The target is an HTH arsR-type domain-containing protein from Cyanobacteriota. ArsR-family proteins are typically DNA-binding transcription regulators.

Target sequence: MDVLAEYFKVFSEPNRLAVLDALRDGPLNVTAVVEHTGLSQALVSKHLKLLTIAGVVQRRPQGSLVFYEVSDRAVFRLITQAEKLLLATRRQQLDALAASL

The starting design is an antibody Fv, a heavy-chain variable domain paired with a light-chain one.

Starting design: VH: QVQLVQSGGGLVKPGGSLRLSCAASGFEFDRYRMSWIRQAPGKGLEWVSDIYGDDEEIEYADFVKGRLTISRDNVKNSMYLHMNSLRVEDTAVYYCARLLHRDAVWGQGTLVTVSA VL: EIVMTQSPGTLSLSPGETATLSCRASQMLLNNRFAWYQQRRGQAPRLLIYGAKRRATDTPDRFRGSGSGTDFILTISRLEPEDFAVYYCQYSNDTGITFGQGTKLEIK

The prefixes H: and L: mark the antibody's heavy and light chains; residues without a prefix belong to the target. Numbering runs sequentially along each chain as shown, not by an antibody scheme. Every structure and every outcome here is computed, predicted from modeled complexes of target and binder, and none is measured.

In the model, the heavy chain covers the target's loop from Arg24 to Asn29 and the helices beside it. In CDR-H1, H:Arg31 pairs with Glu69, H:Tyr32 lies on Gly26 and Pro27, and H:Arg33 pairs with Asp25. In CDR-H2, H:Tyr52 and H:Glu57 meet Arg73. In CDR-H3, H:Leu100 rests on Asp25, while H:His101 and H:Arg102 reach His36 and Glu35. The light chain works along the neighboring helices: L:Arg33 pairs with Asp21 and Glu83, L:Tyr50 and L:Arg54 bond to the backbone of Glu35 and Thr37, and L:Asp94 bonds to Thr80. Each mutant below is compared with the working design, the best one so far.

## Mutant 1: L:Arg33 to Tyr

The substitution L:Arg33 to Tyr, in CDR-L1, ranks worse, and the working design stays as it is. Arginine here forms salt bridges with Asp21 and Glu83, although it also sits near the like-charged Arg24. The model finds no reliable placement for the tyrosine. A likely reason is charge: tyrosine is neutral and cannot answer two acidic residues.

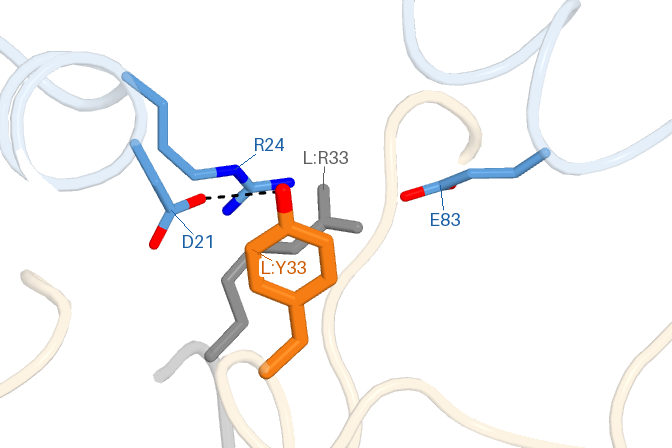
L:Arg33 to Tyr beside the target's Asp21, Arg24 and Glu83, with the old side chain in gray, the new one in orange and the target's residues in blue. Each close-up shows one of several predicted models, with close polar atoms joined by dashes; some don't hold up in repeat predictions, and the text doesn't count them.

## Mutant 2: H:Arg31 to Ser, H:Tyr52 to Gly, L:Asp94 to Glu

This mutant combines H:Arg31 to Ser, H:Tyr52 to Gly and L:Asp94 to Glu. Together they are predicted to be damaging, so none is kept. The originals supply a salt bridge to Glu69, packing on Arg73 and a hydrogen bond to Thr80. None of the replacements settles into a dependable position. Serine and glycine offer less charge and less surface, which may contribute, but the three effects cannot be separated.

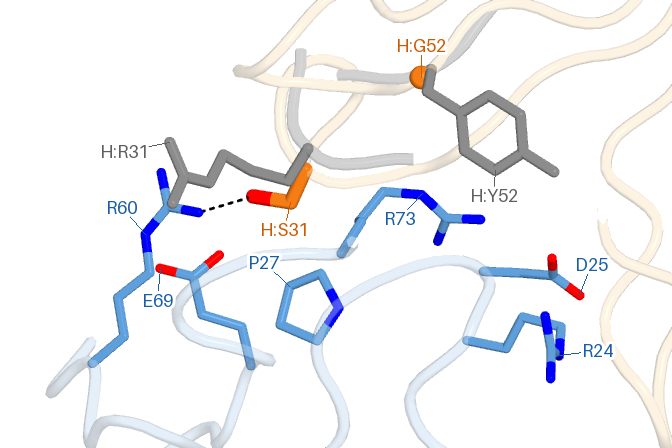
H:Arg31 to Ser and H:Tyr52 to Gly, with the target's Arg24, Asp25, Pro27, Arg60, Glu69 and Arg73.

## Mutant 3: H:Tyr32 to His

With the single substitution H:Tyr32 to His, the mutant ranks worse and is set aside. Tyrosine lies against Gly26 and Pro27 in the target's loop, and its side chain bonds to the backbone of Pro27. Histidine's pose is left uncertain. Its ring is smaller and more polar, so it probably covers this loop less well.

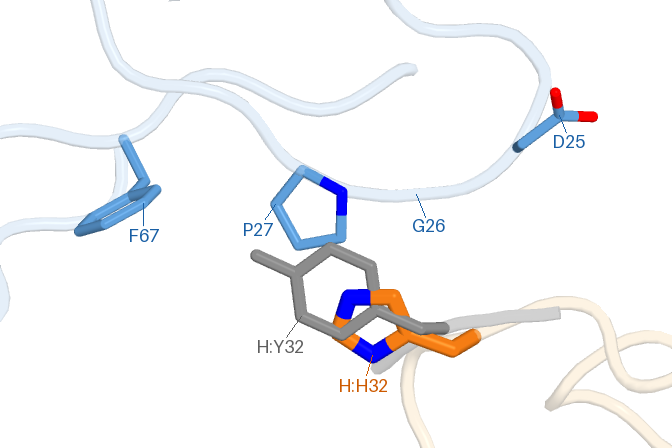
H:Tyr32 to His near the target's Asp25, Gly26, Pro27 and Phe67.

## Mutant 4: H:Tyr52 to Thr, H:His101 to Tyr, H:Arg102 to Asn

Here H:Tyr52 to Thr joins two CDR-H3 substitutions, H:His101 to Tyr and H:Arg102 to Asn. The set ranks worse and the working design is unchanged. Before, H:Tyr52 packs on Arg73, H:His101 packs on and bonds to His36, and H:Arg102 forms a salt bridge with Glu35. Afterward the model cannot place the three new side chains with confidence. Asparagine lacks the charge to pair with Glu35, one plausible part of the loss, though no single change can be blamed.

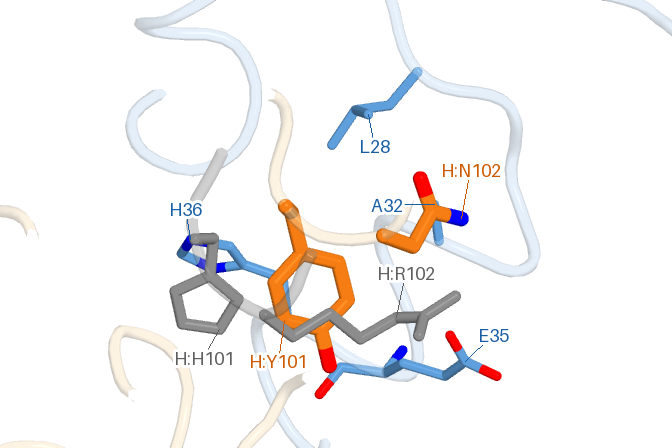
H:His101 to Tyr and H:Arg102 to Asn, with the target's Leu28, Ala32, Glu35 and His36.

## Mutant 5: H:Arg102 to Pro, L:Arg54 to Phe

The pair H:Arg102 to Pro and L:Arg54 to Phe is predicted to be tolerated: the mutant ranks level with the working design, which is retained. The salt bridge from H:Arg102 to Glu35 disappears, but proline packs on Glu35 and His36. L:Phe54 gives up a hydrogen bond to the backbone of Thr37 and packs on Thr37 and Gly38 instead. The backbone of H:His101 gains a bond to His36, and L:Tyr50 and L:Asp94 gain packing. New packing may roughly offset the lost polar contacts.

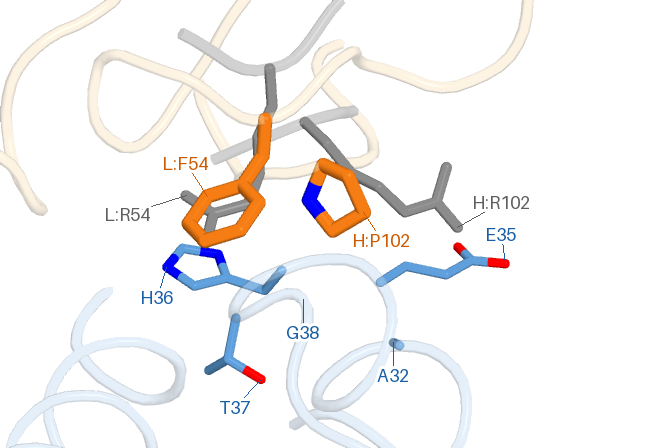
H:Arg102 to Pro and L:Arg54 to Phe around the target's Ala32, Glu35, His36, Thr37 and Gly38.

## Mutant 6: H:Tyr32 to Trp, H:Arg102 to His

This mutant carries H:Tyr32 to Trp and H:Arg102 to His, and it ranks worse, so neither substitution goes forward. Tyrosine's contacts with Gly26 and Pro27, and arginine's salt bridge with Glu35, give way to side chains whose positions are unclear. Tryptophan is aromatic too, but bulkier, and may not fit where tyrosine does. The histidine could equally share the cost.

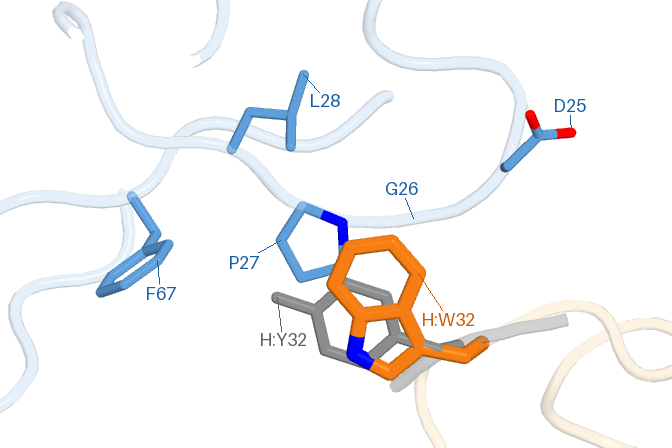
H:Tyr32 to Trp, with the target's Asp25, Gly26, Pro27, Leu28 and Phe67.

## Mutant 7: H:Tyr32 to Glu, H:Leu99 to Met, H:Arg102 to His

Now H:Tyr32 to Glu is combined with H:Leu99 to Met and H:Arg102 to His. The combination is predicted to be damaging and is not adopted. H:Leu99 has only a marginal contact with Asp25 to begin with, whereas the other two positions make fuller contacts, with the Gly26–Pro27 loop and with Glu35. No new side chain is firmly placed. Glutamate brings negative charge close to Asp25, a possible penalty, but the combination hides each share.

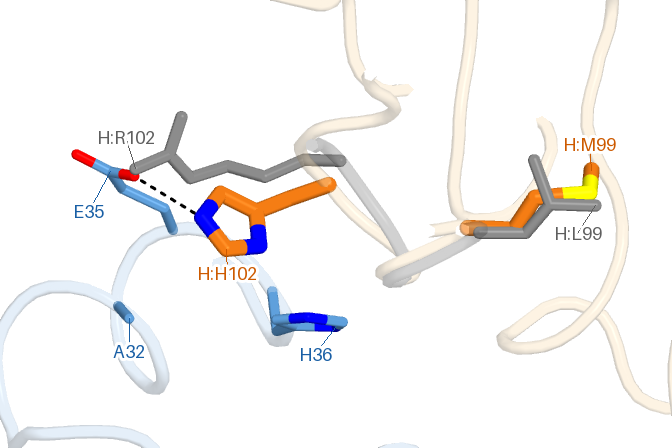
H:Arg102 to His and H:Leu99 to Met, with the target's Ala32, Glu35 and His36.

## Mutant 8: H:Arg33 to Asp, L:Leu30 to Phe, L:Asp94 to Tyr

The three substitutions are H:Arg33 to Asp, L:Leu30 to Phe and L:Asp94 to Tyr. As a group they rank worse, and the working design stands. H:Arg33 holds Asp25 through a salt bridge, packing and a backbone-to-backbone hydrogen bond; L:Leu30 packs on Glu83, and L:Asp94 bonds to Thr80. The replacements have no trustworthy poses. Aspartate would set like charge against Asp25, a probable contributor, though not an isolated one.

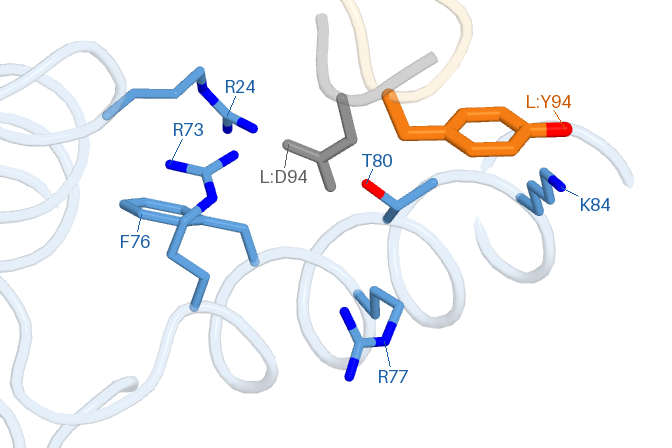
L:Asp94 to Tyr, laid onto the earlier design's pose, with the target's Arg24, Arg73, Phe76, Arg77, Thr80 and Lys84.

## Mutant 9: H:Arg31 to Ser, H:Leu100 to Thr

H:Arg31 to Ser and H:Leu100 to Thr are made together, and the mutant ranks worse; neither is retained. H:Arg31 packs on Pro27 and Arg60 and pairs with Glu69, despite the like charge of Arg60. H:Leu100 packs on Asp25. The model leaves both successors unresolved. Serine cannot replace the charge that meets Glu69, which may matter, but threonine's part is unknown.

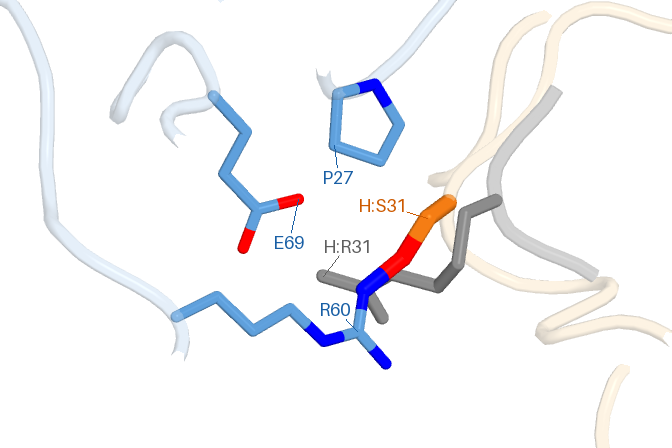
H:Arg31 to Ser, with the target's Pro27, Arg60 and Glu69.

## Mutant 10: L:Arg54 to Phe

L:Arg54 to Phe, this time alone, is predicted to be tolerated, ranking about equal to the working design, which does not change. The arginine side chain's bond to the backbone of Thr37 is lost, and phenylalanine makes only slight contact with Glu35. That bond therefore seems to contribute little to the predicted ranking.

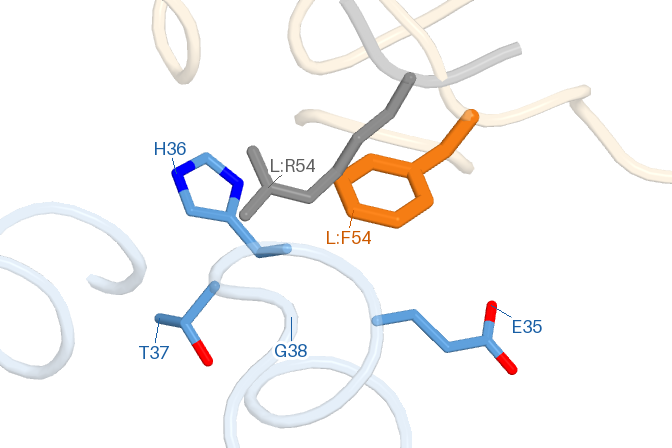
L:Arg54 to Phe near the target's Glu35, His36, Thr37 and Gly38.

## Mutant 11: H:Leu100 to His, H:Arg102 to Pro, L:Leu30 to Lys

H:Leu100 to His, H:Arg102 to Pro and L:Leu30 to Lys together leave the ranking about the same, and the working design is kept. H:His100 packs on Asp25, Gly26 and Leu28, and its side chain bonds to the backbone of Pro27, while H:Tyr32 loses its own bond there. H:Pro102 has little contact with Glu35. L:Lys30 forms a salt bridge with Glu83 but sits near the like-charged Arg24. These gains and losses may simply balance.

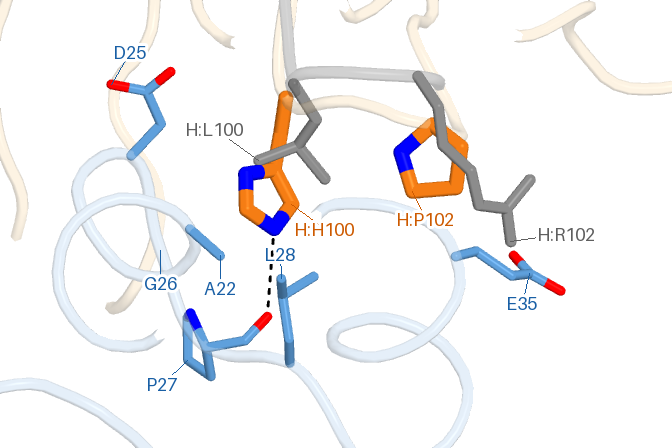
H:Leu100 to His and H:Arg102 to Pro, with the target's Ala22, Asp25, Gly26, Pro27, Leu28 and Glu35.

## Mutant 12: L:Asp94 to Pro

The lone substitution L:Asp94 to Pro, in CDR-L3, is predicted to be advantageous: the mutant ranks better and becomes the working design. Aspartate's bond to Thr80 is replaced by proline packing on Arg24. Elsewhere H:Tyr32 loses its bond to the Pro27 backbone, L:Asn32 its bond to Asp21, and L:Arg33 its packing on Arg24. The listed contacts do not account for the gain; proline's stiffness may steady the loop, but that is conjecture.

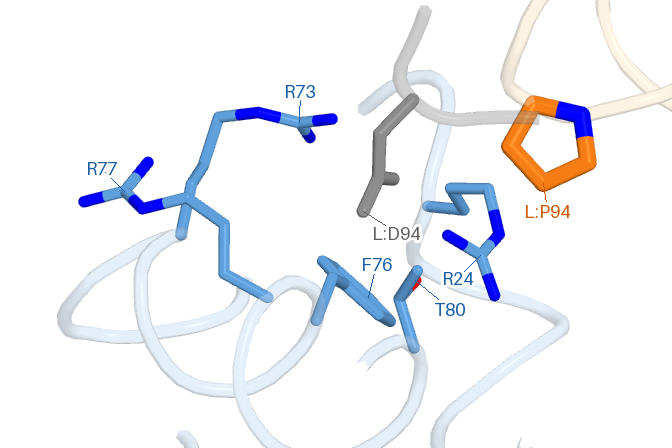
L:Asp94 to Pro, with the target's Arg24, Arg73, Phe76, Arg77 and Thr80.

## Mutant 13: H:Tyr32 to Arg, L:Arg54 to Lys

Built on the proline-bearing design, this mutant adds H:Tyr32 to Arg and L:Arg54 to Lys. It ranks far worse, and the working design remains. H:Tyr32 still packs on Gly26 and Pro27 beforehand, while L:Arg54 packs on Glu35 and bonds to its backbone. Neither new side chain has a clear location. Losing an aromatic ring against the loop is a likely factor, since lysine at least preserves the charge at L:54, but the pair is not separated.

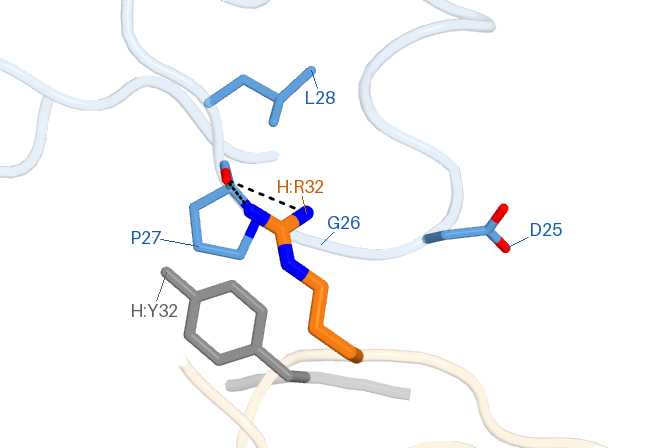
H:Tyr32 to Arg, with the target's Asp25, Gly26, Pro27 and Leu28.

## Mutant 14: H:Tyr52 to Trp

H:Tyr52 to Trp is predicted to be tolerated; the mutant ranks about the same, and the substitution is not carried forward. Tryptophan keeps the packing on Arg73 and adds a side-chain bond to the backbone of Arg24. Both residues are large and aromatic, which may explain why one can stand in for the other. The extra bond brings no predicted benefit.

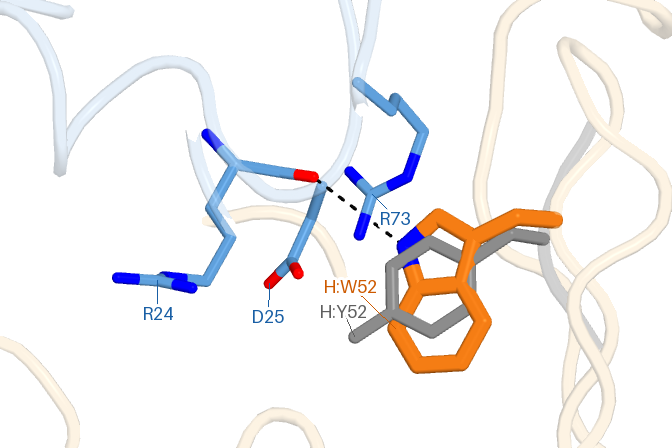
H:Tyr52 to Trp, with the target's Arg24, Asp25 and Arg73.

## Mutant 15: H:Tyr52 to Val, H:His101 to Phe

H:Tyr52 to Val and H:His101 to Phe enter together, and the mutant ranks far better, so both join the working design. Valine still packs on Arg73. H:Phe101 keeps histidine's packing on Glu35 and His36 but drops its bonds to His36 and to the backbone of Ala32; H:Arg102 also stops packing on Glu35. Greater nonpolar character in the contact may outweigh the lost bonds, though how the two substitutions share the gain is unknown.

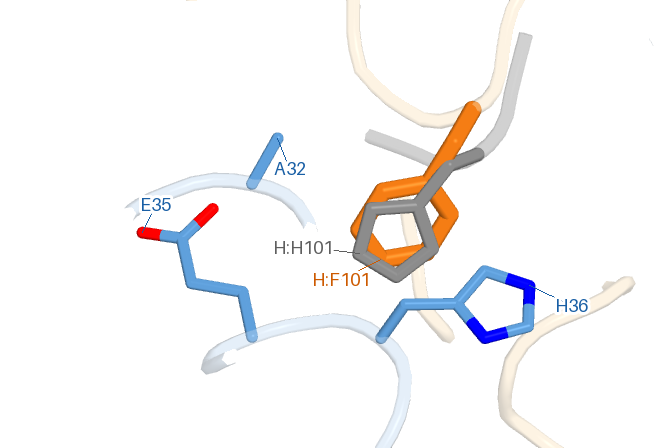
H:His101 to Phe, with the target's Ala32, Glu35 and His36.

## Mutant 16: H:Val52 to Ser, H:Phe101 to Tyr, L:Pro94 to Asp

This mutant makes H:Val52 to Ser and H:Phe101 to Tyr and returns L:Pro94 to Asp. It ranks far worse and is discarded. The working design packs these three side chains on Arg73, on Glu35 and His36, and on Arg24, respectively; their replacements are not placed with any certainty. All three are more polar, a shared feature that may underlie the drop, but the individual contributions stay mixed.

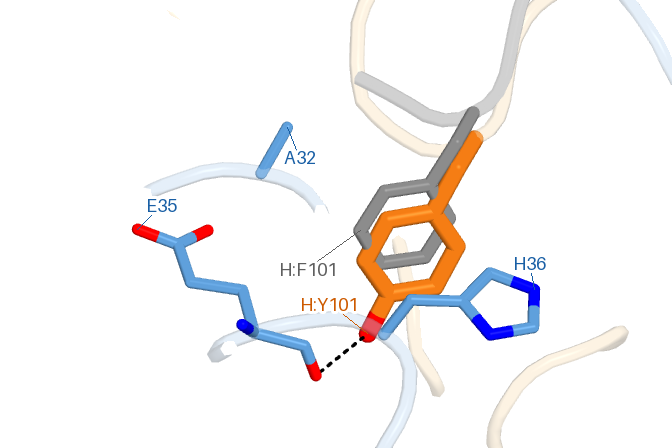
H:Phe101 to Tyr, with the target's Ala32, Glu35 and His36.

## Mutant 17: H:Glu28 to Phe, L:Leu30 to Lys, L:Arg54 to Phe

H:Glu28 to Phe, L:Leu30 to Lys and L:Arg54 to Phe are predicted to be advantageous together: the mutant ranks better and becomes the working design. Positions H:28 and L:30 have no steady contact with the target before or after. L:Arg54 packs on Glu35 and forms a salt bridge with it; L:Phe54 keeps only the packing. The contacts do not explain the improvement, and no one substitution can claim it.

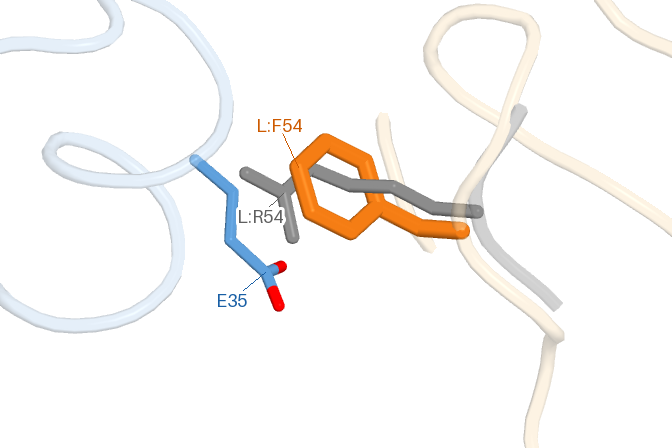
L:Arg54 to Phe beside the target's Glu35.

## The final design

The last working design is the best overall, and it is predicted to rank far better than the start.

Final design: VH: QVQLVQSGGGLVKPGGSLRLSCAASGFFFDRYRMSWIRQAPGKGLEWVSDIVGDDEEIEYADFVKGRLTISRDNVKNSMYLHMNSLRVEDTAVYYCARLLFRDAVWGQGTLVTVSA VL: EIVMTQSPGTLSLSPGETATLSCRASQMLKNNRFAWYQQRRGQAPRLLIYGAKFRATDTPDRFRGSGSGTDFILTISRLEPEDFAVYYCQYSNPTGITFGQGTKLEIK

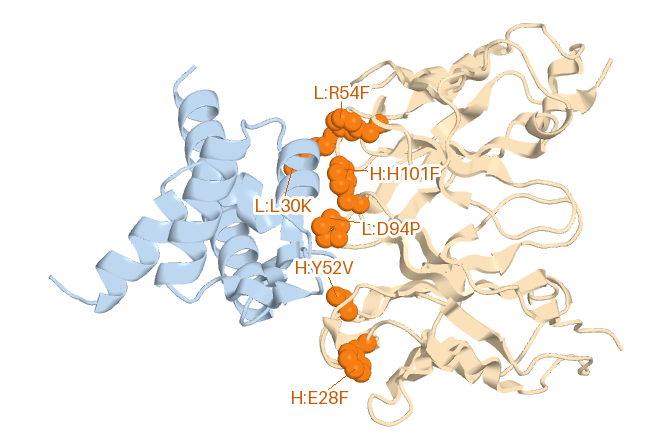
The whole final complex, with the target in pale blue, the binder in pale orange and the side chains that differ from the start as orange spheres.

## What this target wants from a binder

The predictions favor matching charge around the target's loop and helices. Basic side chains suit H:31, facing Glu69; H:33, facing Asp25; and L:33, facing Asp21. Only L:33 is tested alone, where tyrosine ranks worse; the case for the two heavy-chain arginines rests on grouped substitutions. H:Glu56 and H:Glu57, never varied, meet Arg77 and Arg73 in the final model.

Tyrosine is the favored choice at H:32, against Gly26 and Pro27. Histidine alone ranks worse, and tryptophan, glutamate and arginine appear only in mutants that do too. Its bond to the Pro27 backbone seems dispensable, because the proline mutant ranks better without it.

At H:52, side chains that pack on Arg73 fare best: tryptophan matches tyrosine, and valine belongs to a much better pair. Glycine, threonine and serine occur only in worse groups, so small or polar choices look risky. Phenylalanine is favored at H:101, against Glu35 and His36, with tyrosine found only in losing combinations. Both preferences keep the doubt of joint changes.

L:94 favors proline, the clearest single gain. L:54 accepts phenylalanine, which is neutral alone at the start. H:102 is more permissive than its salt bridge suggests, since mutants with proline there hold level. The predictions advise against placing acid near Asp25, removing the basic partner of Asp21, or counting hydrogen bonds as a guide to rank.